Designing a nanobody against RecO

An arginine set in a helix, with leucines and a tyrosine nearby, is the most distinctive residue of this site on RecO, a DNA repair protein, here from Sphingomonadales. The binder is a nanobody, a single antibody domain with three variable loops, CDR1 to CDR3. All structures and binding changes below are a computer model's predictions, not observations.

Target sequence: MQLTDTALILSALPHGETGAVVRVLTADHGLRAGFVAGGRGRTLRPVLQPGNRVAVSLRGRAASQLPSMTLELLQSRALLAFDPTSAAALDWLTRLTAATLPEADAHPALFTALDGVLNAMDGPIAGWAMGIPRYELLLLTELGFGLDLTTCALTGVREGLAFVSPNSGRAVSAAAVAGTDYRDKLLPLPAFLLTGGSATTDQLGAALRLTAHFLPRLPGLPDQKMRERVLRDLASGG

Starting nanobody: QVQLVETGGGLVQPGGSLRLSCTASGFIVWLYEMTWYRQAPGKQRELVAVINGFFNVENYTDSVRGRFTISRDNTKNMVYLQMNSLKPEDTAVYYCNVYRGKSWGQGTQVTVSS

Predicted starting complex, target first:
Amino acid sequence: MQLTDTALILSALPHGETGAVVRVLTADHGLRAGFVAGGRGRTLRPVLQPGNRVAVSLRGRAASQLPSMTLELLQSRALLAFDPTSAAALDWLTRLTAATLPEADAHPALFTALDGVLNAMDGPIAGWAMGIPRYELLLLTELGFGLDLTTCALTGVREGLAFVSPNSGRAVSAAAVAGTDYRDKLLPLPAFLLTGGSATTDQLGAALRLTAHFLPRLPGLPDQKMRERVLRDLASGG
Amino acid sequence: QVQLVETGGGLVQPGGSLRLSCTASGFIVWLYEMTWYRQAPGKQRELVAVINGFFNVENYTDSVRGRFTISRDNTKNMVYLQMNSLKPEDTAVYYCNVYRGKSWGQGTQVTVSS
């Protein structure tokens, strides 16, 4: 196997005396793992930090063998580690991706979305936190566990979608359940998830609770401690 | 099933305007990066405009920058290309796309002639 691509570092784990097994999300070739000789050394350790964008080359004889990986840093995200909330979000998104995404299947939409959210983290939390539930929804969709948010499950209308059924993941219009006890059993669907744009703190909280309900559909879902840290920081600082 | 349907093409004089529409089904437009491409007779398809789904970041190829605007209406699950100050070299079949070329519609013909 030989390939070259642009990629995002998801994880780097010690292997042997000086090397590392590195997992990356490539732009066009899916999630890939490889061995980086000297990956724990002074030159490469800064390159292998989660969130960094790199040029990657993979070389190996068989698909079942761990290929040799070489890397060139394209964009460092090391500065995100200095803000605890950004660091927690970075940790959550990279671990979520690495833990749930199968190897090799191409997911260019996930690469573009993850790279974009990480770019936005250079700014205030109000400008990027909405990217978390959007990324989570995209991941669910790409892996075949997506929600159906295009029409109301009860009436088929496209307008006034305000809720999601926790059982089916299908949208429900406000009109379809107005004045019913059933409305109280539904998860709120904040408008910004449908229309784009900015989110209030309350809308963002509702979106994060909505995606939290569906994330367990993903095989291999990692612990959510860093996600919970981001939620707490949003609630306390706004 | 992902489906993309382009409409709004036609014949227009140089300097004129057209608005192309792309109706998407089988996926949620704002979750994805959406693109417009065009293909002139005898040429390769070329990128025209891109809109990022998460933060509404727009990018354009140099030949259309300032004249074309990509946009979307997420409630209708639609993407648009507003084309102003049209030139004969803009004559092409226009396609909307998701997944960087993996899902194509039929396209819509734009012809700019005096």

Numbering runs sequentially along each chain, not by an antibody scheme. The arginine is the target's Arg134, and mutations always belong to the binder.

Trial 1. F55I replaces Phe55 in CDR2, whose ring rests against the target's Val117, Ala120 and Gly131. Carrying F55I, the binder is probably weaker than the running best, here the starting design. Ile55 only grazes the target's Gly116, the binder shifts, and neighbouring Phe54 loses its backbone hydrogen bond to Arg134 and its contact with the target's Tyr135. A surface of such small residues seems to need the reach of a broad ring. Phe55 stays.

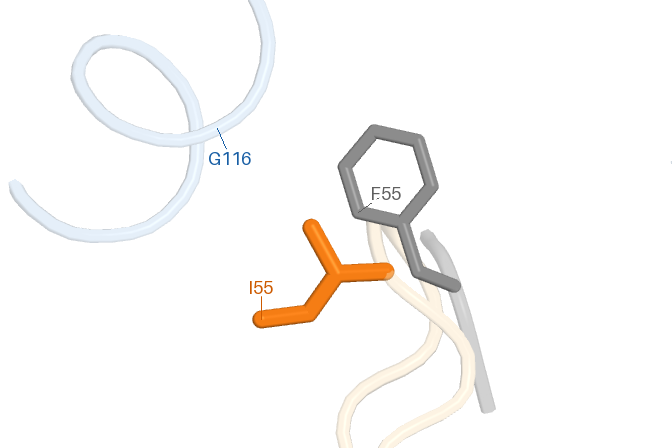
F55I near the target's Gly116, with the old binder laid onto the new pose; in the close-ups the old side chain is gray, the new one orange and target residues blue. Only one of the repeated predictions is pictured each time, with dashes for its possible hydrogen bonds; only those that persist from model to model count as bonds in the text.

Trial 2. W30S removes a large CDR1 side chain that lies against the target's Arg134, Leu137, Leu193 and Leu194 and hydrogen bonds to the backbone of the last two. With W30S, the binder is predicted to be improved in binding. Ser30 hydrogen bonds to Arg134 through both backbone and side chain, keeps a bond to the Leu194 backbone and touches Thr195. Binder Ile28 now reaches Leu194 and Phe55 reaches Gly116, although Phe54 gives up its backbone bond to Arg134. A small polar residue may satisfy this spot while letting its neighbours settle closer. W30S is carried forward.

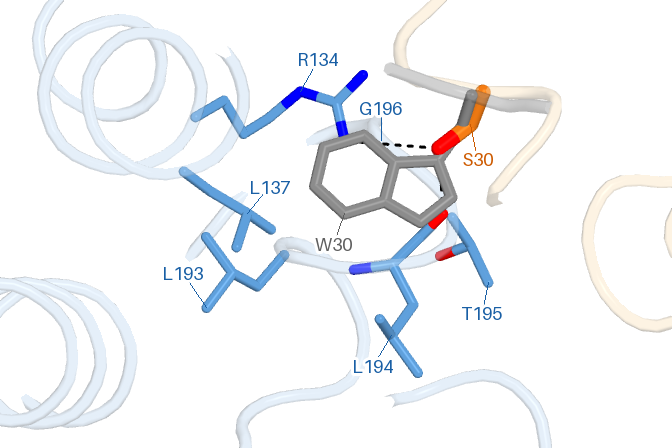
W30S with the target's Arg134, Leu137, Leu193, Leu194, Thr195 and Gly196.

Trial 3. G53L adds a side chain in CDR2, where Gly53 just brushes the target's Arg134. The variant's predicted affinity is far lower than that of the running best. Leu53 makes only glancing contact with the target's Arg134 and Gly196, and although Phe54 gains Gly131, Ser30 loses its side-chain bond to Arg134. These small changes hardly explain so large a drop; the loop may need a backbone shape that glycine adopts most easily. Gly53 is retained.

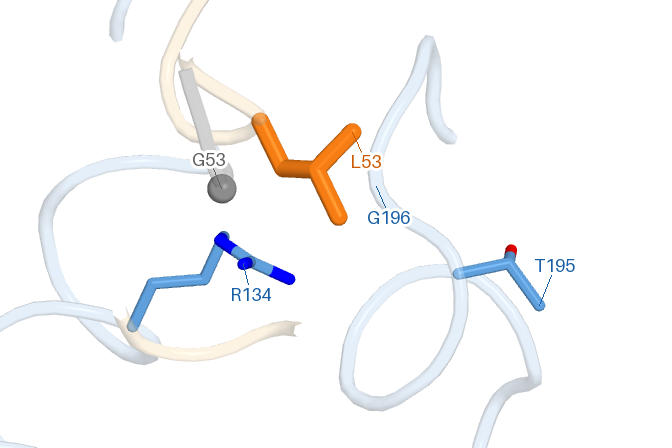
G53L with the target's Arg134, Thr195 and Gly196, the old binder laid onto the new pose.

Trial 4. Y99P alters CDR3, where Tyr99 in the running best leans on the target's Pro108. Our model suggests that Y99P does not appreciably affect recognition of the target. Pro99 touches the same residue, so this modest nonpolar contact apparently requires neither an aromatic ring nor a hydroxyl. The mutation is not adopted.

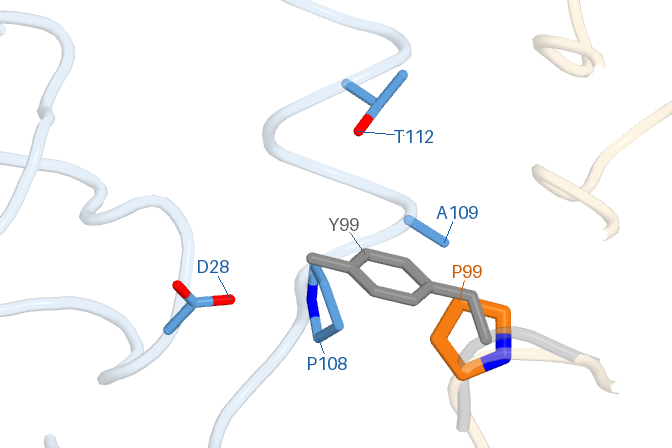
Y99P with the target's Asp28, Pro108, Ala109 and Thr112.

Trial 5. V57I lengthens a CDR2 side chain that has no lasting contact with the target. Swap in V57I and the binder is expected to bind much like the running best. Ile57 also stays clear of the target, so its extra carbon presumably has nothing to act on. Val57 remains.

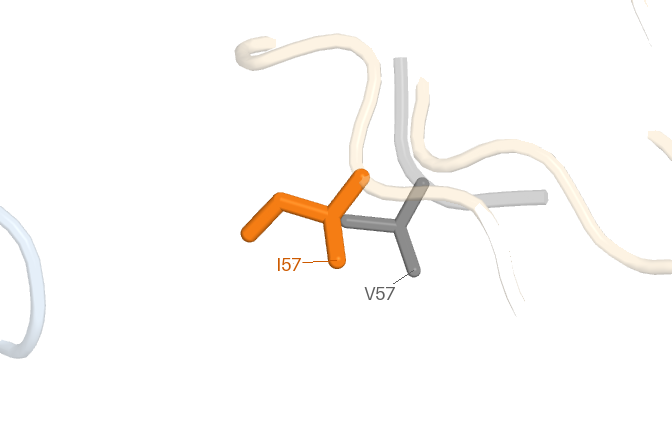
V57I, with no target residue close enough to be drawn.

Trial 6. L31V/Y32N changes adjacent CDR1 residues. Leu31 sits against the target's Arg134 and Leu137, while Tyr32 covers Ala109 and Leu138 and hydrogen bonds to Glu142. Carrying both mutations, the binder is probably far weaker. The model cannot place it reliably, so there are no new contacts to interpret. Shortening both side chains plausibly strips away much of the loop's nonpolar surface, but we cannot assign the loss to either one. Both are dropped.

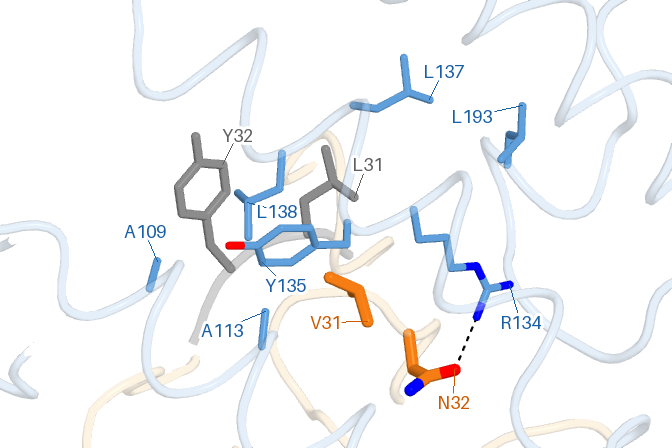
L31V/Y32N with the target's Ala109, Ala113, Arg134, Tyr135, Leu137, Leu138 and Leu193.

Trial 7. F54Y adds a hydroxyl to the CDR2 ring that nestles among the target's Ala113, Val117, Arg134, Tyr135 and Leu138. The variant is predicted to be severely impaired in binding. Tyr54 hydrogen bonds to the backbone of Arg134 and Tyr135, but no longer fits against Tyr135 or Leu138. New hydrogen bonds are not automatically a gain: burying a hydroxyl costs its bonds to water, and here it probably also displaces the ring in a snug pocket. Phe54 stays.

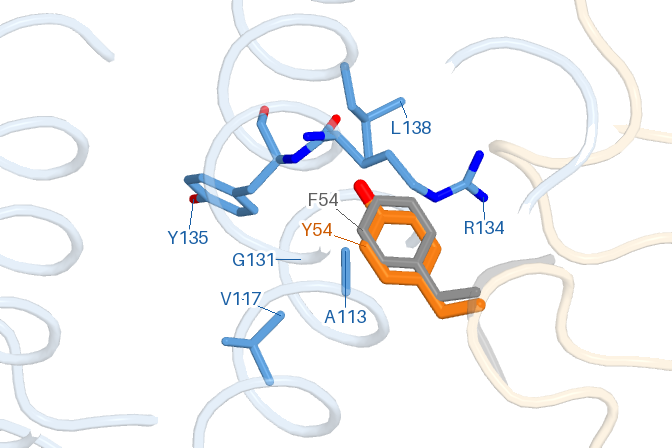
F54Y with the target's Ala113, Val117, Gly131, Arg134, Tyr135 and Leu138.

Trial 8. I28T puts a smaller, polar residue in CDR1, where Ile28 contacts the target's Leu149 and Leu194. Computed affinity for this variant is lower than for the running best. Thr28 loses Leu149 and only skims Leu194, although binder Glu33 moves closer to the target's Thr112. The likely cost is offering a hydroxyl to leucines, whose side chains cannot hydrogen bond. The mutation is set aside.

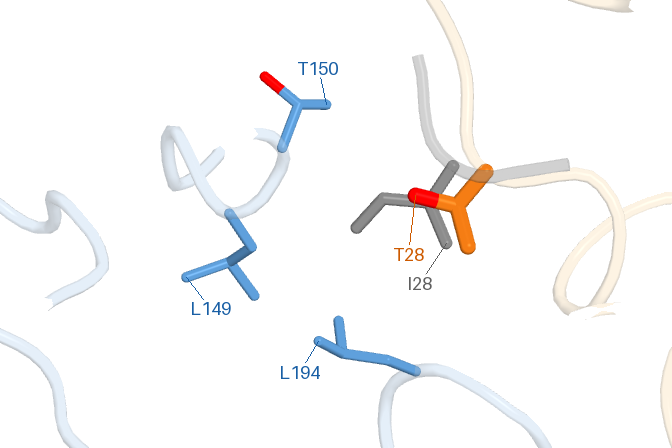
I28T with the target's Leu149, Thr150 and Leu194.

Trial 9. L31P replaces the CDR1 leucine that lies along the target's Arg134 and Leu137. Our model suggests that L31P hinders recognition. Pro31 touches Leu138 instead. Elsewhere, binder Ile28 gains the target's Thr150, framework Thr75 gains Thr195, and Phe54 recovers its backbone bond to Arg134. These additions apparently cannot make up for the leucine's reach, and proline may also constrain the loop. Leu31 is kept.

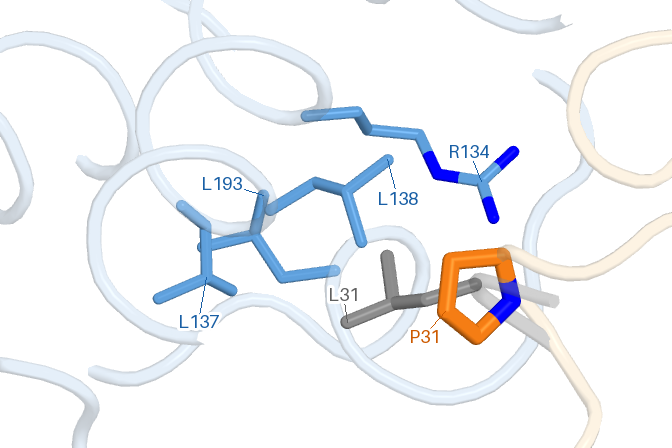
L31P with the target's Arg134, Leu137, Leu138 and Leu193.

Trial 10. I28L/E33D makes two conservative changes in CDR1. Ile28 touches the target's Leu149 and Leu194, and Glu33 lies just within reach of Thr112. Swap in the pair and the binder ends up a stronger predicted binder. Leu28 adds Thr150 to its contacts, and the shorter Asp33 hydrogen bonds to Thr112. Binder Phe54 gains Gly131 and binder Arg100 lies closer against the target's Asp28, while Ser30 loses its side-chain bond to Arg134. Either better nonpolar contact or the new hydrogen bond could be responsible. Both mutations are carried forward.

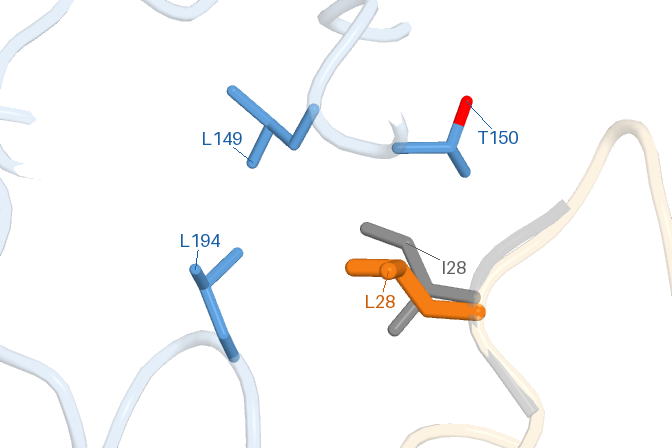
I28L with the target's Leu149, Thr150 and Leu194.

Trial 11. D33Y/F54L replaces Asp33, which bonds to the target's Thr112, and Phe54, which fills the pocket between Val117, Tyr135 and Leu138. Carrying this pair, the binder is probably much weaker than the running best. No dependable binding arrangement emerges. Tyrosine could crowd Thr112, or leucine could leave the pocket underfilled, but the trial cannot separate these explanations. Neither mutation is kept.

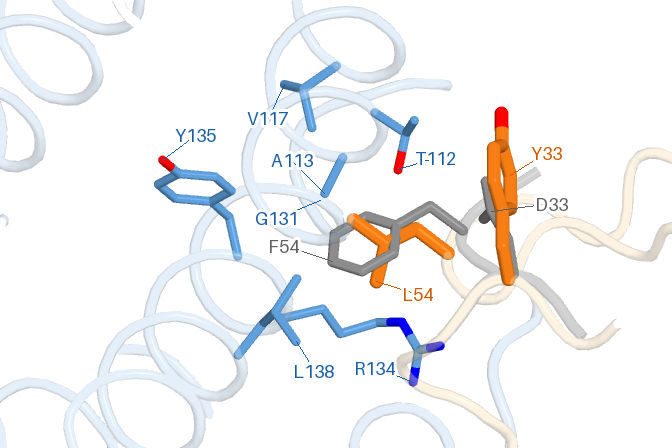
D33Y/F54L with the target's Thr112, Ala113, Val117, Gly131, Arg134, Tyr135 and Leu138.

Trial 12. Y32R introduces a positive charge in CDR1, where Tyr32 contacts the target's Ala109, Leu138 and Glu142 and hydrogen bonds to that glutamate. Relative to the running best, the variant is predicted to be impaired in binding. Arg32 forms a salt bridge with Glu142 but abandons Ala109 and Leu138, while binder Tyr99 picks up Pro108. The charge pair seems to be worth less than a residue that supplies both a ring and a hydrogen bond. Tyr32 remains.

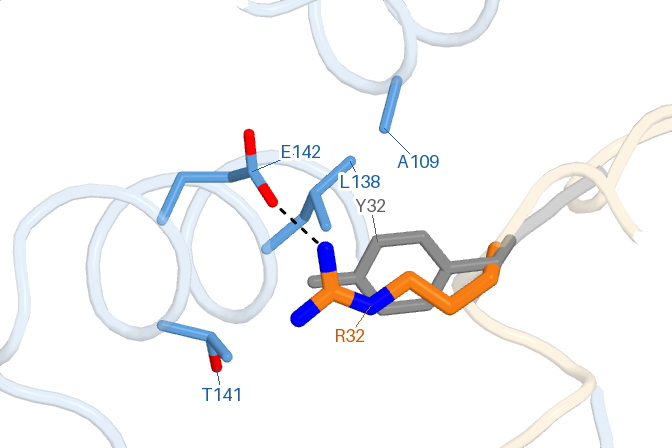
Y32R with the target's Ala109, Leu138, Thr141 and Glu142.

Trial 13. L31I moves a branch in the side chain of Leu31, which now touches the target's Arg134, Leu137 and Leu138. The variant's modelled affinity is far lower. Ile31 keeps both leucines but loses Arg134; binder Ser30 loses the target's Thr195, and Tyr32 gains Thr141. Proline at this position also lost Arg134, which suggests that leucine's shape matters for lying along the arginine's carbon chain. The contacts only partly explain the size of the drop. Leu31 stays.

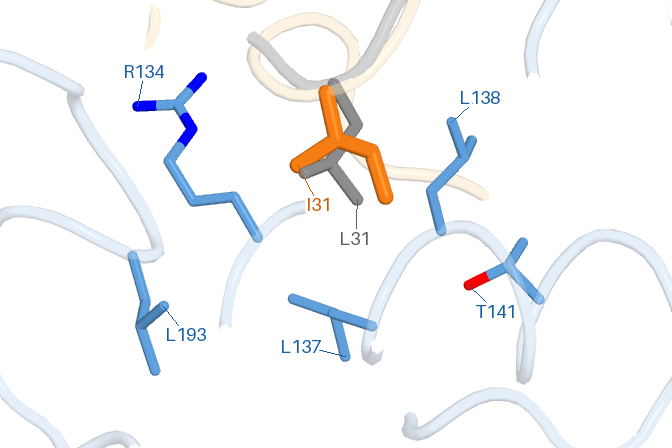
L31I with the target's Arg134, Leu137, Leu138, Thr141 and Leu193.

Trial 14. F54W enlarges the ring enclosed by the target's Ala113, Val117, Gly131, Arg134, Tyr135 and Leu138. Our model suggests that F54W weakens recognition. Trp54 keeps most of these partners but, like tyrosine, loses Leu138. Binder Leu28 also parts from Thr150, Asp33 from Thr112 and Phe55 from Val117, although Ser30 regains its side-chain bond to Arg134. The larger ring probably pushes the surrounding interface out of register. Phe54 is retained.

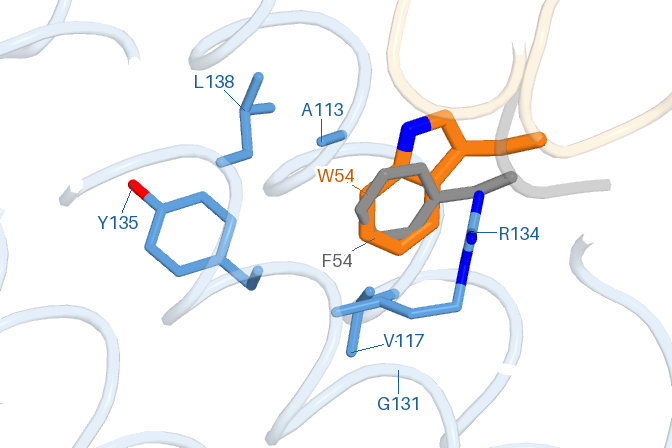
F54W with the target's Ala113, Val117, Gly131, Arg134, Tyr135 and Leu138.

Trial 15. F27E puts an acid in CDR1 in place of Phe27, which only brushes the target's Thr150. Swap in F27E and the binder is expected to bind about as well as before. Glu27 lies near the like-charged Asp148 of the target. Binder Leu28 trades Thr150 for Leu137, Phe55 gains Trp128, and Thr75 gains Thr195. Any repulsion may be softened by water at this edge of the site, or offset by those contacts. The mutation is not adopted.

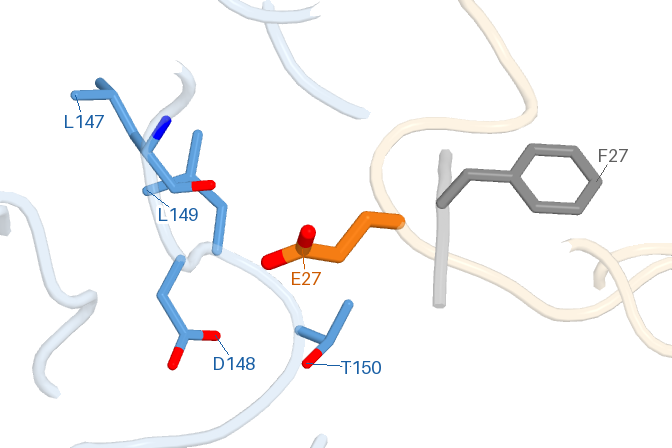
F27E with the target's Leu147, Asp148, Leu149 and Thr150.

Trial 16. L28V shortens the CDR1 residue that spans the target's Leu149, Thr150 and Leu194. Carrying L28V, the binder is probably stronger than the running best. Val28 touches only Leu194, and Ser30 recovers its side-chain bond to Arg134. A compact residue may let the loop seat better, repaying the lost contacts. Threonine is similar in shape yet fared worse than isoleucine in an earlier background, so nonpolar character appears to matter too. L28V is carried forward.

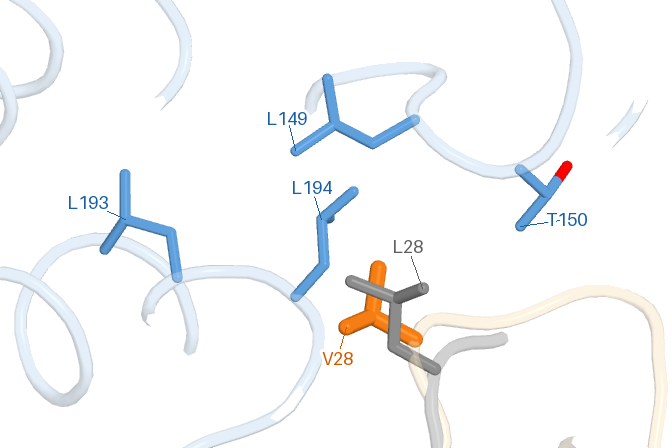
L28V with the target's Leu149, Thr150, Leu193 and Leu194.

Trial 17. F55G removes the CDR2 ring that covers the target's Gly116, Val117 and Ala120. The variant is predicted to be greatly impaired in binding. Gly55 makes no persistent contact, Phe54 loses Ala113 and Val117, and Ser30 loses its side-chain bond to Arg134, while Thr75 gains Thr195. Taken with the isoleucine result, this suggests that Phe55 both covers its own patch and steadies Phe54. Phe55 stays.

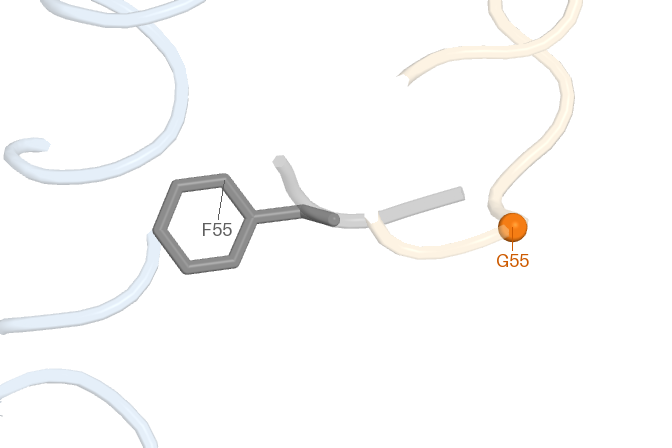
F55G, with the old binder laid onto the new pose and no target residue close enough to be drawn.

The best design overall comes from trial 16 and differs from the start by I28V/W30S/E33D, all in CDR1. It is predicted to bind far better than the starting nanobody, and the model is confident of its interface.

Final nanobody: QVQLVETGGGLVQPGGSLRLSCTASGFVVSLYDMTWYRQAPGKQRELVAVINGFFNVENYTDSVRGRFTISRDNTKNMVYLQMNSLKPEDTAVYYCNVYRGKSWGQGTQVTVSS

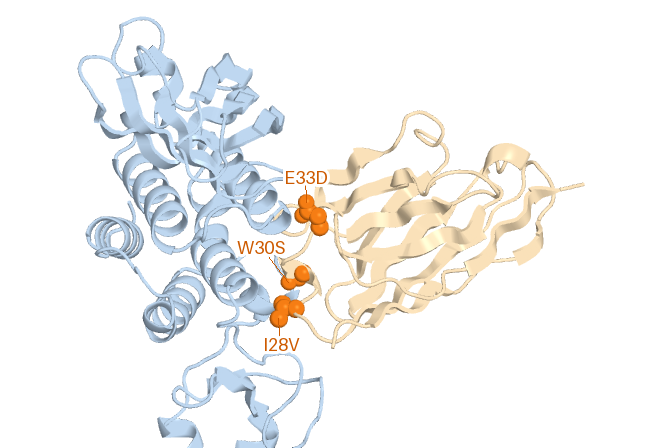
The whole final complex, with the target pale blue, the binder pale orange and side chains that differ from the start as orange spheres.

What does this target want from a binder? The predictions favor a closely fitted nonpolar core around the target's Arg134 and Leu138. In CDR2, that means phenylalanine at binder position 54 to fill the pocket, phenylalanine at 55 to cover the surface around Val117, and glycine at 53. In CDR1, it means leucine at 31 along Arg134 and Leu137, and tyrosine at 32 to cover Leu138 while bonding to Glu142.

Around that core, the predictions favor small residues: nonpolar valine at 28 against the target's Leu194, and serine at 30 bonding to Arg134 and the Leu194 backbone. Aspartate at 33 reaches Thr112, though its benefit was never isolated. Binder Asn74 bonds to the Thr195 backbone and Arg100 forms a salt bridge with the target's Asp28, but neither was varied. Positions 27, 57 and 99 tolerate the substitutions tried.

The changes to avoid, on these predictions, are bulk at 53, a hydroxyl or larger ring at 54, loss of the ring at 55, a reshaped side chain at 31 and a polar one at 28. A new hydrogen bond or salt bridge is a poor trade here when it costs the fit against the target's Leu138.